# Mutational analysis of a nanobody against a bacterial mRNA interferase

The target was a bacterial mRNA interferase: MSSYLKLSVRQILSIKPSTPTINPQRGEIWWVNFDPSTGEEIKKTRPAVIITAPGMGRSQLKIVVPIIGWKPHYTKYLWMFKLSPSKTNGLTKESSADASQVKSISVQRFGKQIGIVTADELDNILAAVALVIGYNP

Starting nanobody, numbered sequentially along the chain: QLQLVESGGGLVQPGGSLRLSCEASGFTFSRLFFGWYRQAPGKQRELVAFITREGRANYADSVKGRFTISRDNAKNTVYLQMNSLRPEDTAIYYCAALAVGSTGFGFYWGKGTPVTVSS

Predicted starting complex, target first:
């Protein structure tokens, strides 16, 4: 015999929240689906660090730097910052933040949070972005 | 307030060498990223060399193998060793510092030091 499920008024009011459940924040590392993409754009689902400036509110766009697997020849490129696995950043292998792939993406591309970078890690990623965009006012 | 003071510029013959120095004060030196830029008359200012907090360096293709950027945290000084100088290296050379993170965000210029490479 199937029983009928009945919901309380409180349960009904909470079934459909009025706002999105995620708001990725600066310094956090999340899984991001970069597909579809074109040419040499970063592809697949990969980790990415949010670098959106403080005070941008609950924007539906986030500025991110993708994270890829580390290769030794990346030491030649200042736009590649090495990220070693840590408890706080949640990475599982030696990685690189690739500032040449910095982009604005929809919050809809975000999966689950992996971790958070340290202040020093974030500073290095921001410096790499500044170099790539030619910031020298 | 961060201040950057360059020195070591001057007149030198082609094939010669110069060492530029940039002394920084007013911030915690070890937290800064540094670069050397140059501007020839009528041209845009261009990045010549950049050095991270950890001492990793990168160079413009036009100077790679001839110029070396370094930093001495004990002396609060960034250097640019310029070897095998060419007339095309003639420019005003600027030290620059980048601050990010908890110390603030900003990009800061020195006053510049002129370098002339001429016979």
């Amino acid at each position: 015999m199937s029983s009928y499920l009945k919901l309380s008024v409180r349960q009904i009011l909470s079934i459909k929240p009025s706002t999105p459940t995620i708001n990725p924040q600066r310094g956090e590392i999340w899984w991001v689906n970069f597909d579809p993409s074109t040419g040499e754009e970063i592809k697949k689902t990969r980790p990415a660090v949010i670098i959106t400036a403080p005070g941008m509110g609950r924007s539906q766009l986030k500025i991110v730097v993708p994270i890829i697997g580390w290769k030794p020849h990346y030491t030649k490129y200042l736009w590649m910052f090495k990220l070693s696995p840590s408890k706080t950043n949640g990475l599982t292998k030696e990685s690189s933040a690739d500032a040449s792939q910095v982009k604005s993406i929809s919050v809809q591309r975000f999966g689950k949070q992996i971790g958070i970078v340290t202040a020093d890690e974030l500073d290095n990623i921001l410096a790499a972005v500044a170099l790539v965009i030619g910031y020298n006012p | 307030q961060l201040q950057l003071v360059e020195s070591g510029g001057g007149l030198v013959q082609p094939g010669g060498s110069l060492r530029l120095s940039c002394e920084a004060s007013g911030f915690t030196f070890s937290r800064l990223f540094f670069g050397w830029y140059r501007q020839a008359p009528g041209k845009q200012r261009e990045l010549v060399a950049f050095i991270t907090r950890e001492g990793r360096a990168n160079y413009a293709d036009s100077v790679k193998g001839r110029f070396t950027i370094s930093r001495d945290n004990a002396k609060n000084t960034v250097y640019l060793q310029m070897n095998s100088l060419r007339p095309e290296d003639t420019a005003i050379y600027y030290c620059a510092a980048l601050a990010v993170g908890s110390t603030g965000f900003g990009f800061y210029w020195g006053k510049g030091t002129p370098v002339t490479v001429s016979s």

All structures and effects on binding were computational predictions, plausible but never measured.

## 1. R56K/Y59D

Binder Arg56 in CDR2 grazed target Met80, while Tyr59 had no stable partner. The double mutant ranked better and became the parent. Lys56 hydrogen-bonded to the backbone of target Tyr77 and Met80, a plausible source of the gain, although the two mutations were not separated here. Asp59 remained unengaged.

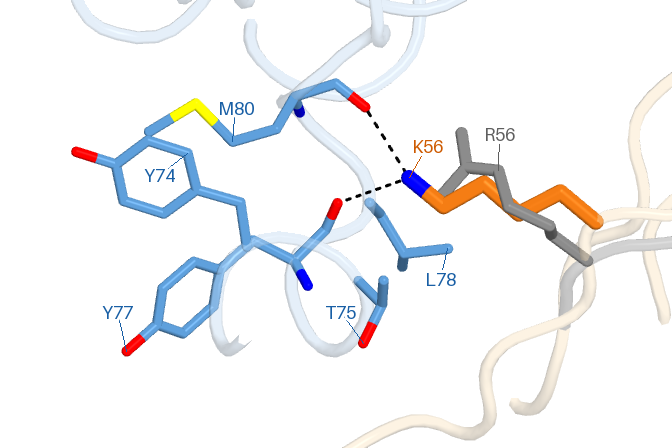
R56K near target Tyr77 and Met80, with the old side chain gray, the new one orange and target residues blue. Each close-up shows one of several predicted models, with close polar atoms joined by dashes; a bond that most other predictions lack is treated as absent in the text.

## 2. F107W

Phe107 in CDR3 lay against target Tyr135, Asn136 and Pro137. Tryptophan was computed to be favorable and was carried forward. It preserved that packing and added a hydrogen bond to the Tyr135 backbone, probably through the indole NH that phenylalanine lacks.

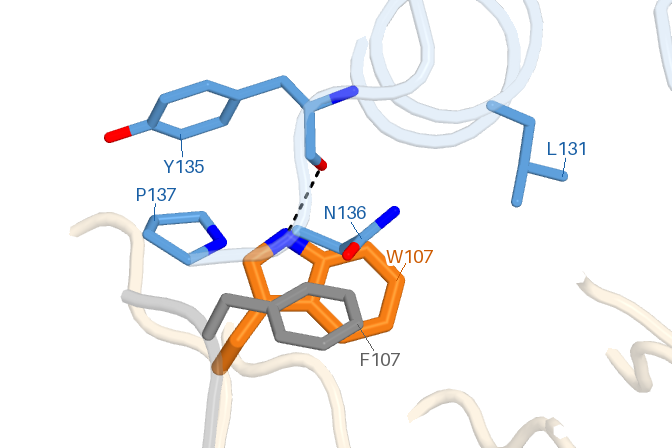
F107W beside target Tyr135, Asn136 and Pro137.

## 3. N58K/W107D

Binder Asn58 in CDR2 bonded to the backbone of target Thr75 and touched Leu78; Trp107 covered target Tyr135 through Pro137. This pair was predicted to be highly deleterious. No reliable complex emerged. Losing the aromatic surface may have mattered, but neither mutation was isolated.

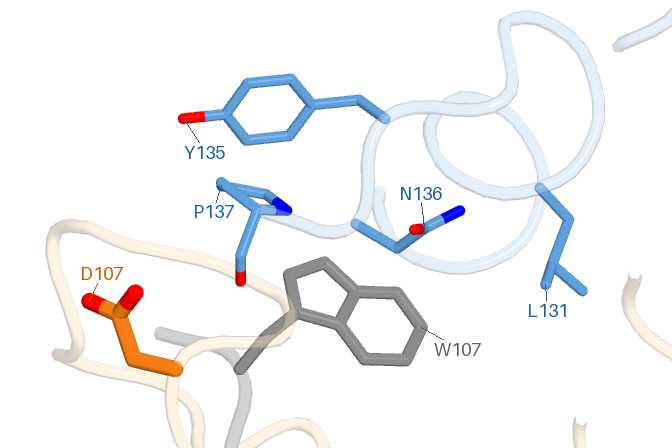
W107D superimposed on the parent's pose, near target Tyr135, Asn136 and Pro137.

## 4. R53H/F105Q

Arg53 in CDR2 formed salt bridges with target Asp120 and Asp123, and Phe105 in CDR3 rested on target Tyr135. The mutant ranked far worse and could not be placed with confidence. Weakened charge pairing, lost aromatic packing or both could have been responsible.

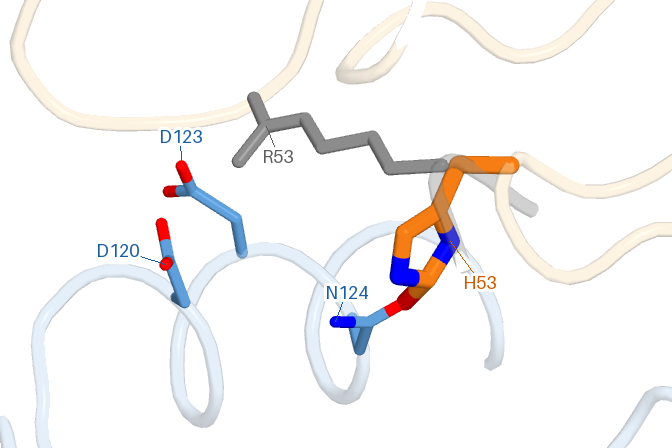
R53H near target Asp120, Asp123 and Asn124.

## 5. L98V

Leu98 in CDR3 contacted target Ala127. Valine was expected to reduce affinity sharply, and the binding geometry became uncertain. The shorter, beta-branched side chain may have failed to reach the target helix.

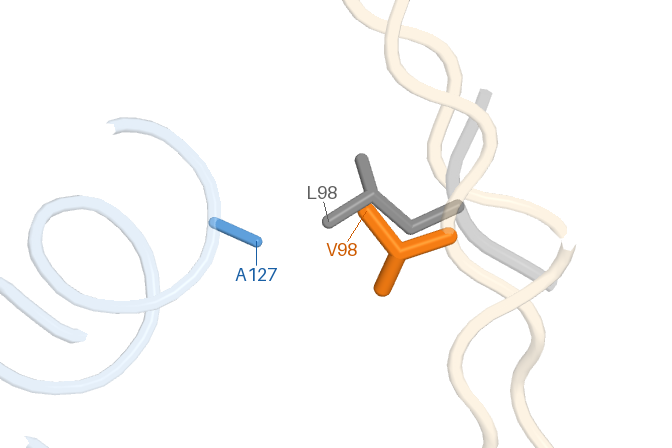
L98V opposite target Ala127.

## 6. K56R

The parent's Lys56 touched target Thr75 and bonded to the backbone of Tyr77 and Met80. Reversion to arginine was computed to be strongly unfavorable. Only the Met80 bond survived, suggesting that lysine's compact ammonium group suited these backbone carbonyls better than a broad guanidinium group.

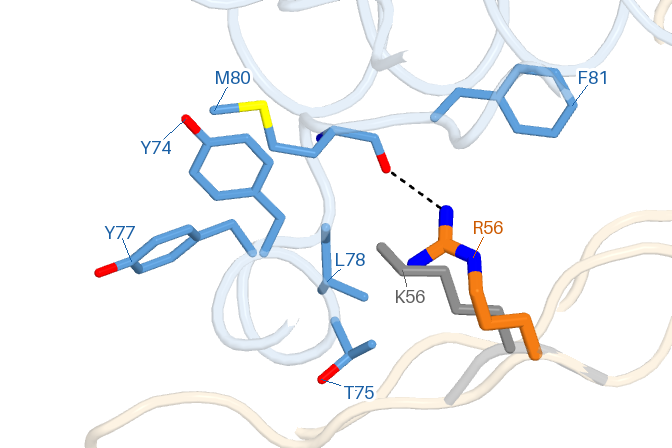
K56R among target Thr75, Tyr77 and Met80.

## 7. K56A/N58D

Binder Lys56 and Asn58 both engaged the target backbone between Thr75 and Met80. Replacing them together was predicted to be very harmful. Ala56 made no lasting contact, and Asp58 still touched target Leu78 but lost the Thr75 bond. Neither new side chain could donate a hydrogen bond, a likely cause.

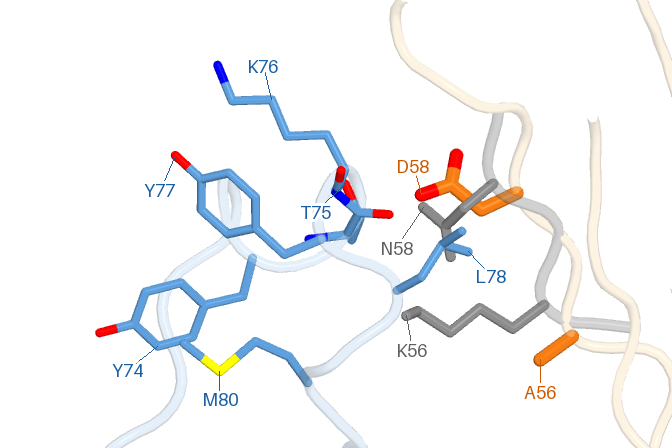
K56A/N58D near target Thr75, Tyr77, Leu78 and Met80.

## 8. N58Y/G101K

Binder Asn58 contacted target Thr75 and Leu78, whereas Gly101 in CDR3 only brushed target Asp123. The combination ranked far worse than the parent. Tyr58 leaned on target Tyr77 and Leu78 without bonding to Thr75, and binder Lys56 lost its Tyr77 bond. Lys101 found no partner. The missing bonds may have contributed, though the mutations were confounded.

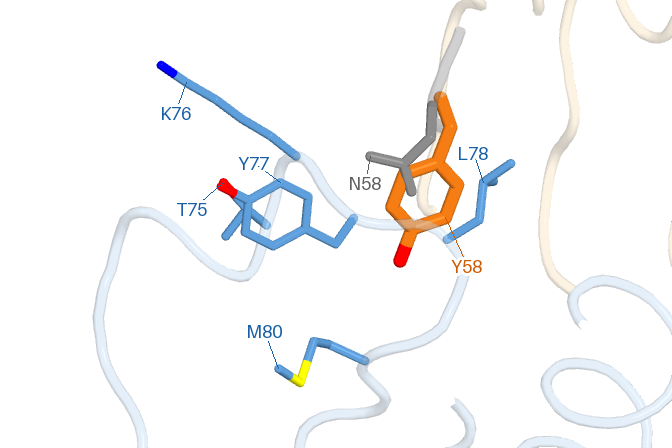
N58Y beside target Thr75, Tyr77 and Leu78.

## 9. T52R

Thr52 in CDR2 scarcely reached target Asn124. Arginine was expected to enhance affinity, and this mutant became the parent. Arg52 bonded to the backbone of target Leu78 and Asn124 and to the Asn124 side chain, and lay against Phe81. Its length apparently let it bridge two target segments, outweighing the loss of binder Glu54's bond to Asn124. Binder Lys56 also exchanged its backbone bond with target Tyr77 for one with Thr75.

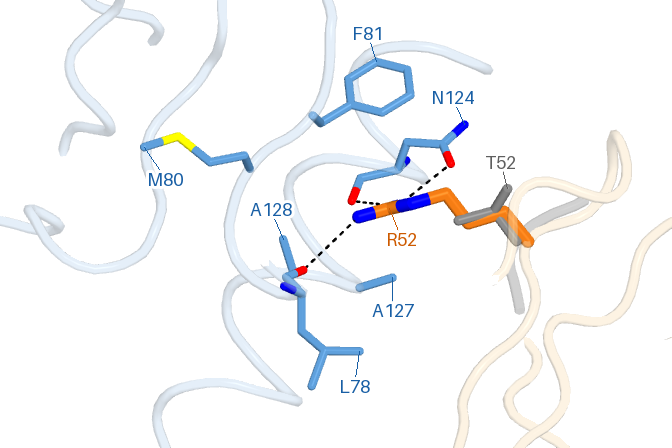
T52R among target Leu78, Phe81 and Asn124.

## 10. G101K

Binder Gly101 made marginal contact with target Asp123. Lysine, now introduced alone, was predicted to be deleterious. It formed no stable contact despite the nearby acid, so the loop may have given up glycine's flexibility for little return.

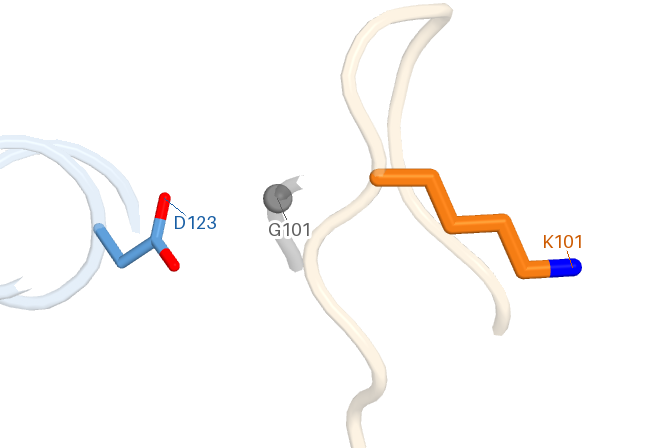
G101K near target Asp123.

## 11. G101R

The same glycine, bordering target Asp123, was changed to arginine. This mutant ranked worse. Arg101 likewise went unpaired, suggesting that long cationic side chains were poorly positioned here to form a salt bridge.

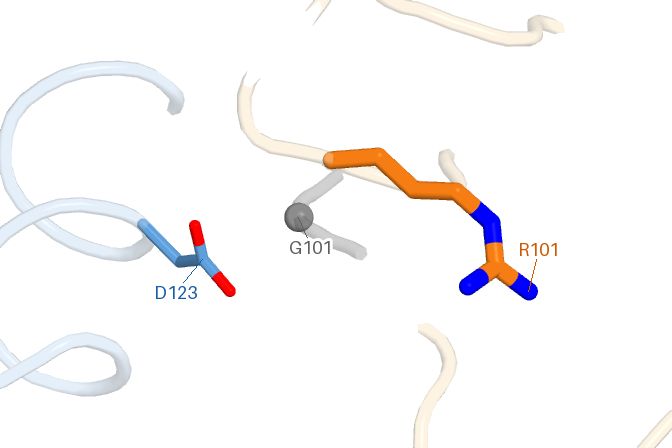
G101R near target Asp123.

## 12. R52Y

Binder Arg52 linked target Leu78, Phe81 and Asn124. Tyrosine was computed to be unfavorable. It retained the Leu78 backbone bond and the Phe81 contact but merely rested against Asn124, which pointed to the Asn124 hydrogen bonds as part of arginine's advantage. Binder Lys56 also let go of target Thr75 in favor of Tyr77.

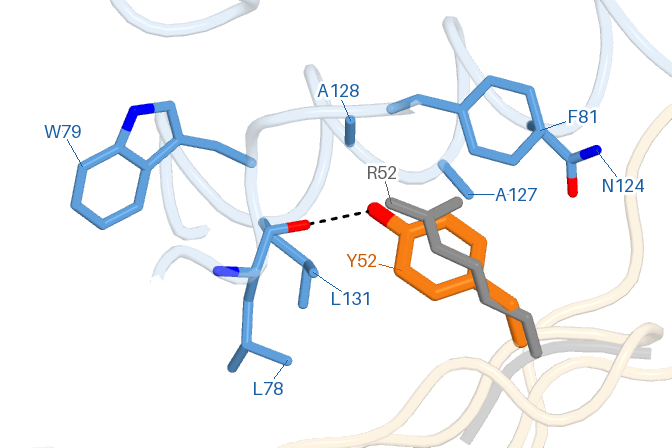
R52Y among target Leu78, Phe81 and Asn124.

## 13. K56Q

In the parent, Lys56 touched target Thr75 and bonded to its backbone. Reduced affinity was expected with glutamine. Gln56 bonded instead to the target Met80 backbone, as arginine had, implying that this bond alone could not replace lysine's hold around Thr75.

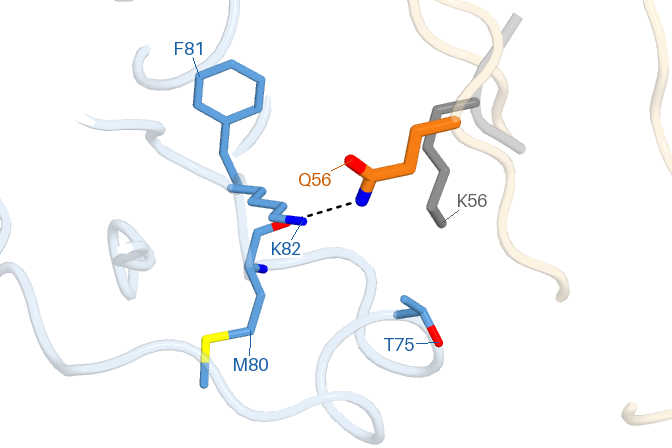
K56Q near target Thr75 and Met80.

## 14. G101N

Asparagine replaced binder Gly101, which skimmed target Asp123. The mutation was predicted to be neutral and was not retained. Asn101 stayed just as peripheral, while binder Phe105 gained contacts with target Leu126 and Ala130. Glycine thus seemed dispensable, and length or charge explained the lysine and arginine results better than lost flexibility.

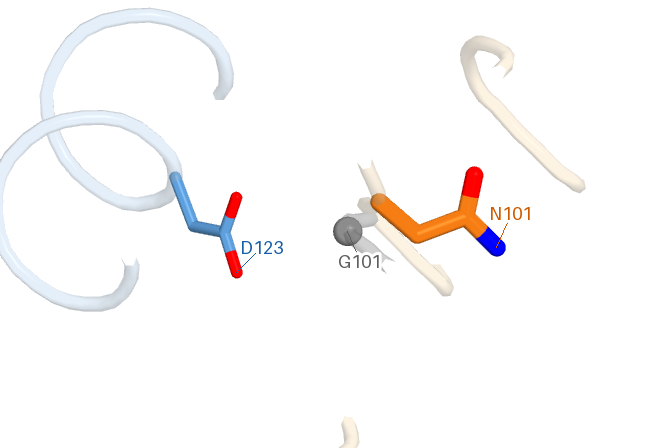
G101N near target Asp123.

## 15. F50W

Phe50 in CDR2 sat against target Leu131. Tryptophan ranked about the same, leaving the parent unchanged. The larger ring also reached target Leu78, but binder Arg52 lost its backbone bonds and its contact with target Phe81. Gains and losses may have cancelled.

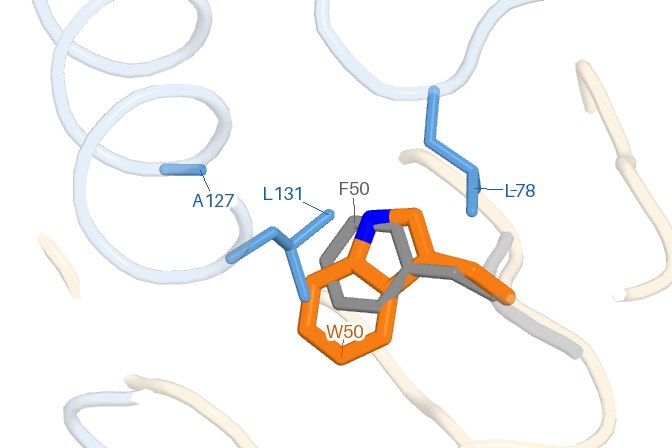
F50W beside target Leu78, Ala127 and Leu131.

## 16. V100Y

Val100 in CDR3 nestled against target Asp123 and Leu126. Tyrosine was predicted to be severely harmful. No dependable pose was obtained, perhaps because the ring was too bulky to fit against the helix.

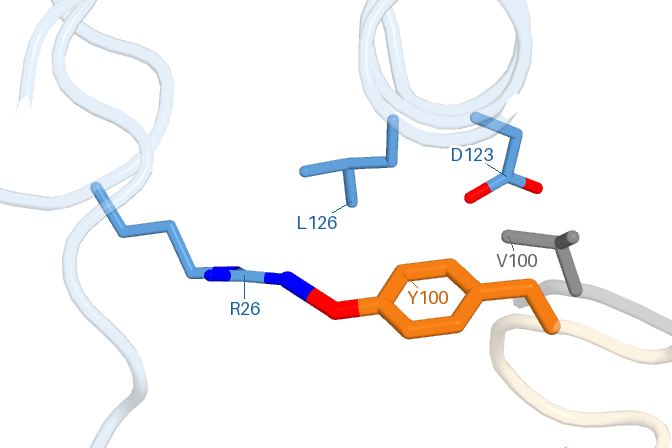
V100Y near target Arg26, Asp123 and Leu126.

## 17. R52N/L98F

Binder Arg52 spanned target Leu78, Phe81 and Asn124, and Leu98 met target Ala127. The double mutation was computed to be strongly unfavorable. Asn52 kept only a bond to Asn124, Phe98 still touched Ala127, and binder Lys56 and Trp107 lost backbone bonds to the target. Shorter reach at 52, added bulk at 98 or both may have disturbed the fit.

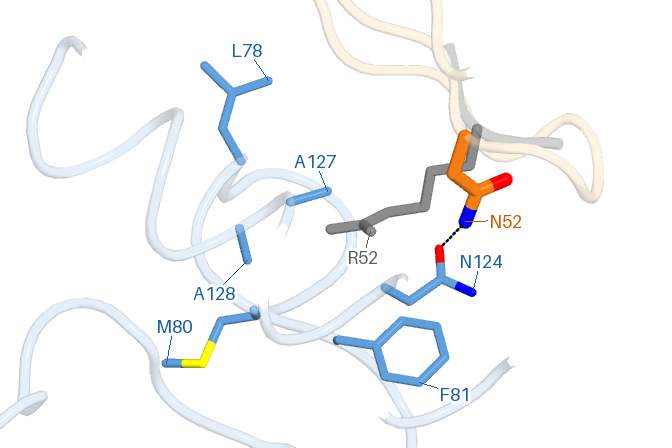
R52N among target Leu78, Phe81 and Asn124.

## 18. R53L

Binder Arg53 paired with target Asp120 and Asp123. With leucine, the design ranked far worse. Leu53 only grazed target Asn124, and neighboring Arg52 lost part of its hold. A new salt bridge from binder Arg31 to Asp123 did not compensate, suggesting that the acidic patch called for a positive charge at position 53 itself.

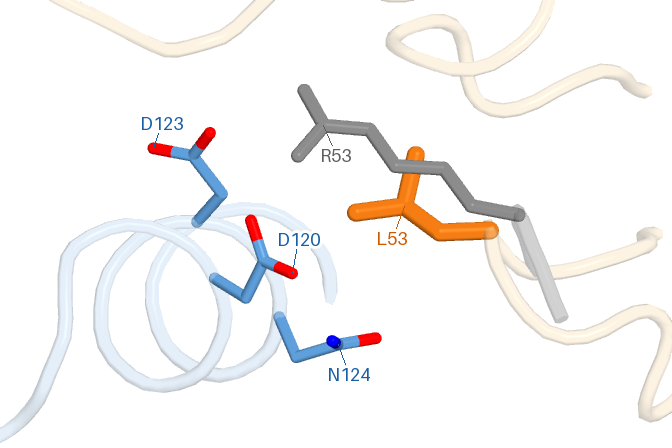
R53L near target Asp120, Asp123 and Asn124.

## Final design and target preferences

The best design was mutant 9, carrying T52R/R56K/Y59D/F107W. It ranked far better than the starting nanobody, and its interface was predicted with confidence.

Final sequence: QLQLVESGGGLVQPGGSLRLSCEASGFTFSRLFFGWYRQAPGKQRELVAFIRREGKANDADSVKGRFTISRDNAKNTVYLQMNSLRPEDTAIYYCAALAVGSTGFGWYWGKGTPVTVSS

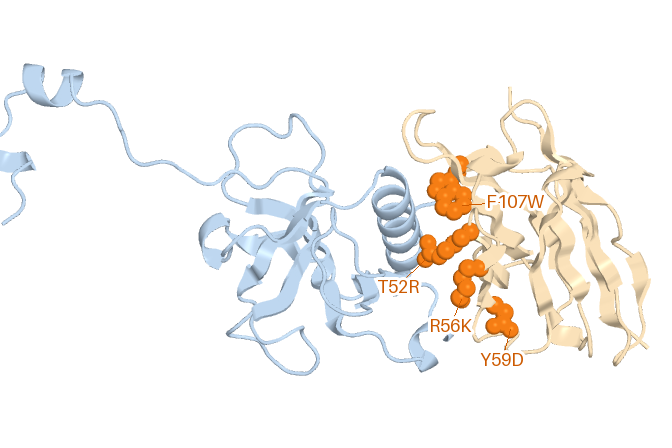
The final complex, with the target pale blue, the binder pale orange and the mutated side chains as orange spheres.

The predictions favored a binder whose CDR2 supplied well-placed charges and hydrogen-bond donors: Arg53 for target Asp120 and Asp123, Arg52 to bridge target Leu78 and Asn124, and Lys56 for the target backbone around Thr75. Binder Asn58 also bonded to that backbone, although it was only changed alongside other residues. Asp59 was carried along without evidence of a benefit of its own.

In CDR3, they favored aliphatic side chains of matching size, Leu98 and Val100, against the target helix from Asp123 to Ala127. Trp107 suited target Tyr135 through Pro137, offering both an aromatic surface and a donor. Position 50 accepted either phenylalanine or tryptophan against target Leu131.

The predictions argued against removing the charge at binder position 53, putting tyrosine at 52 or 100, shortening Leu98, and placing lysine or arginine at 101. Positive charge appeared useful only where it met a suitable partner, and even conservative exchanges such as K56R and L98V carried large computed penalties.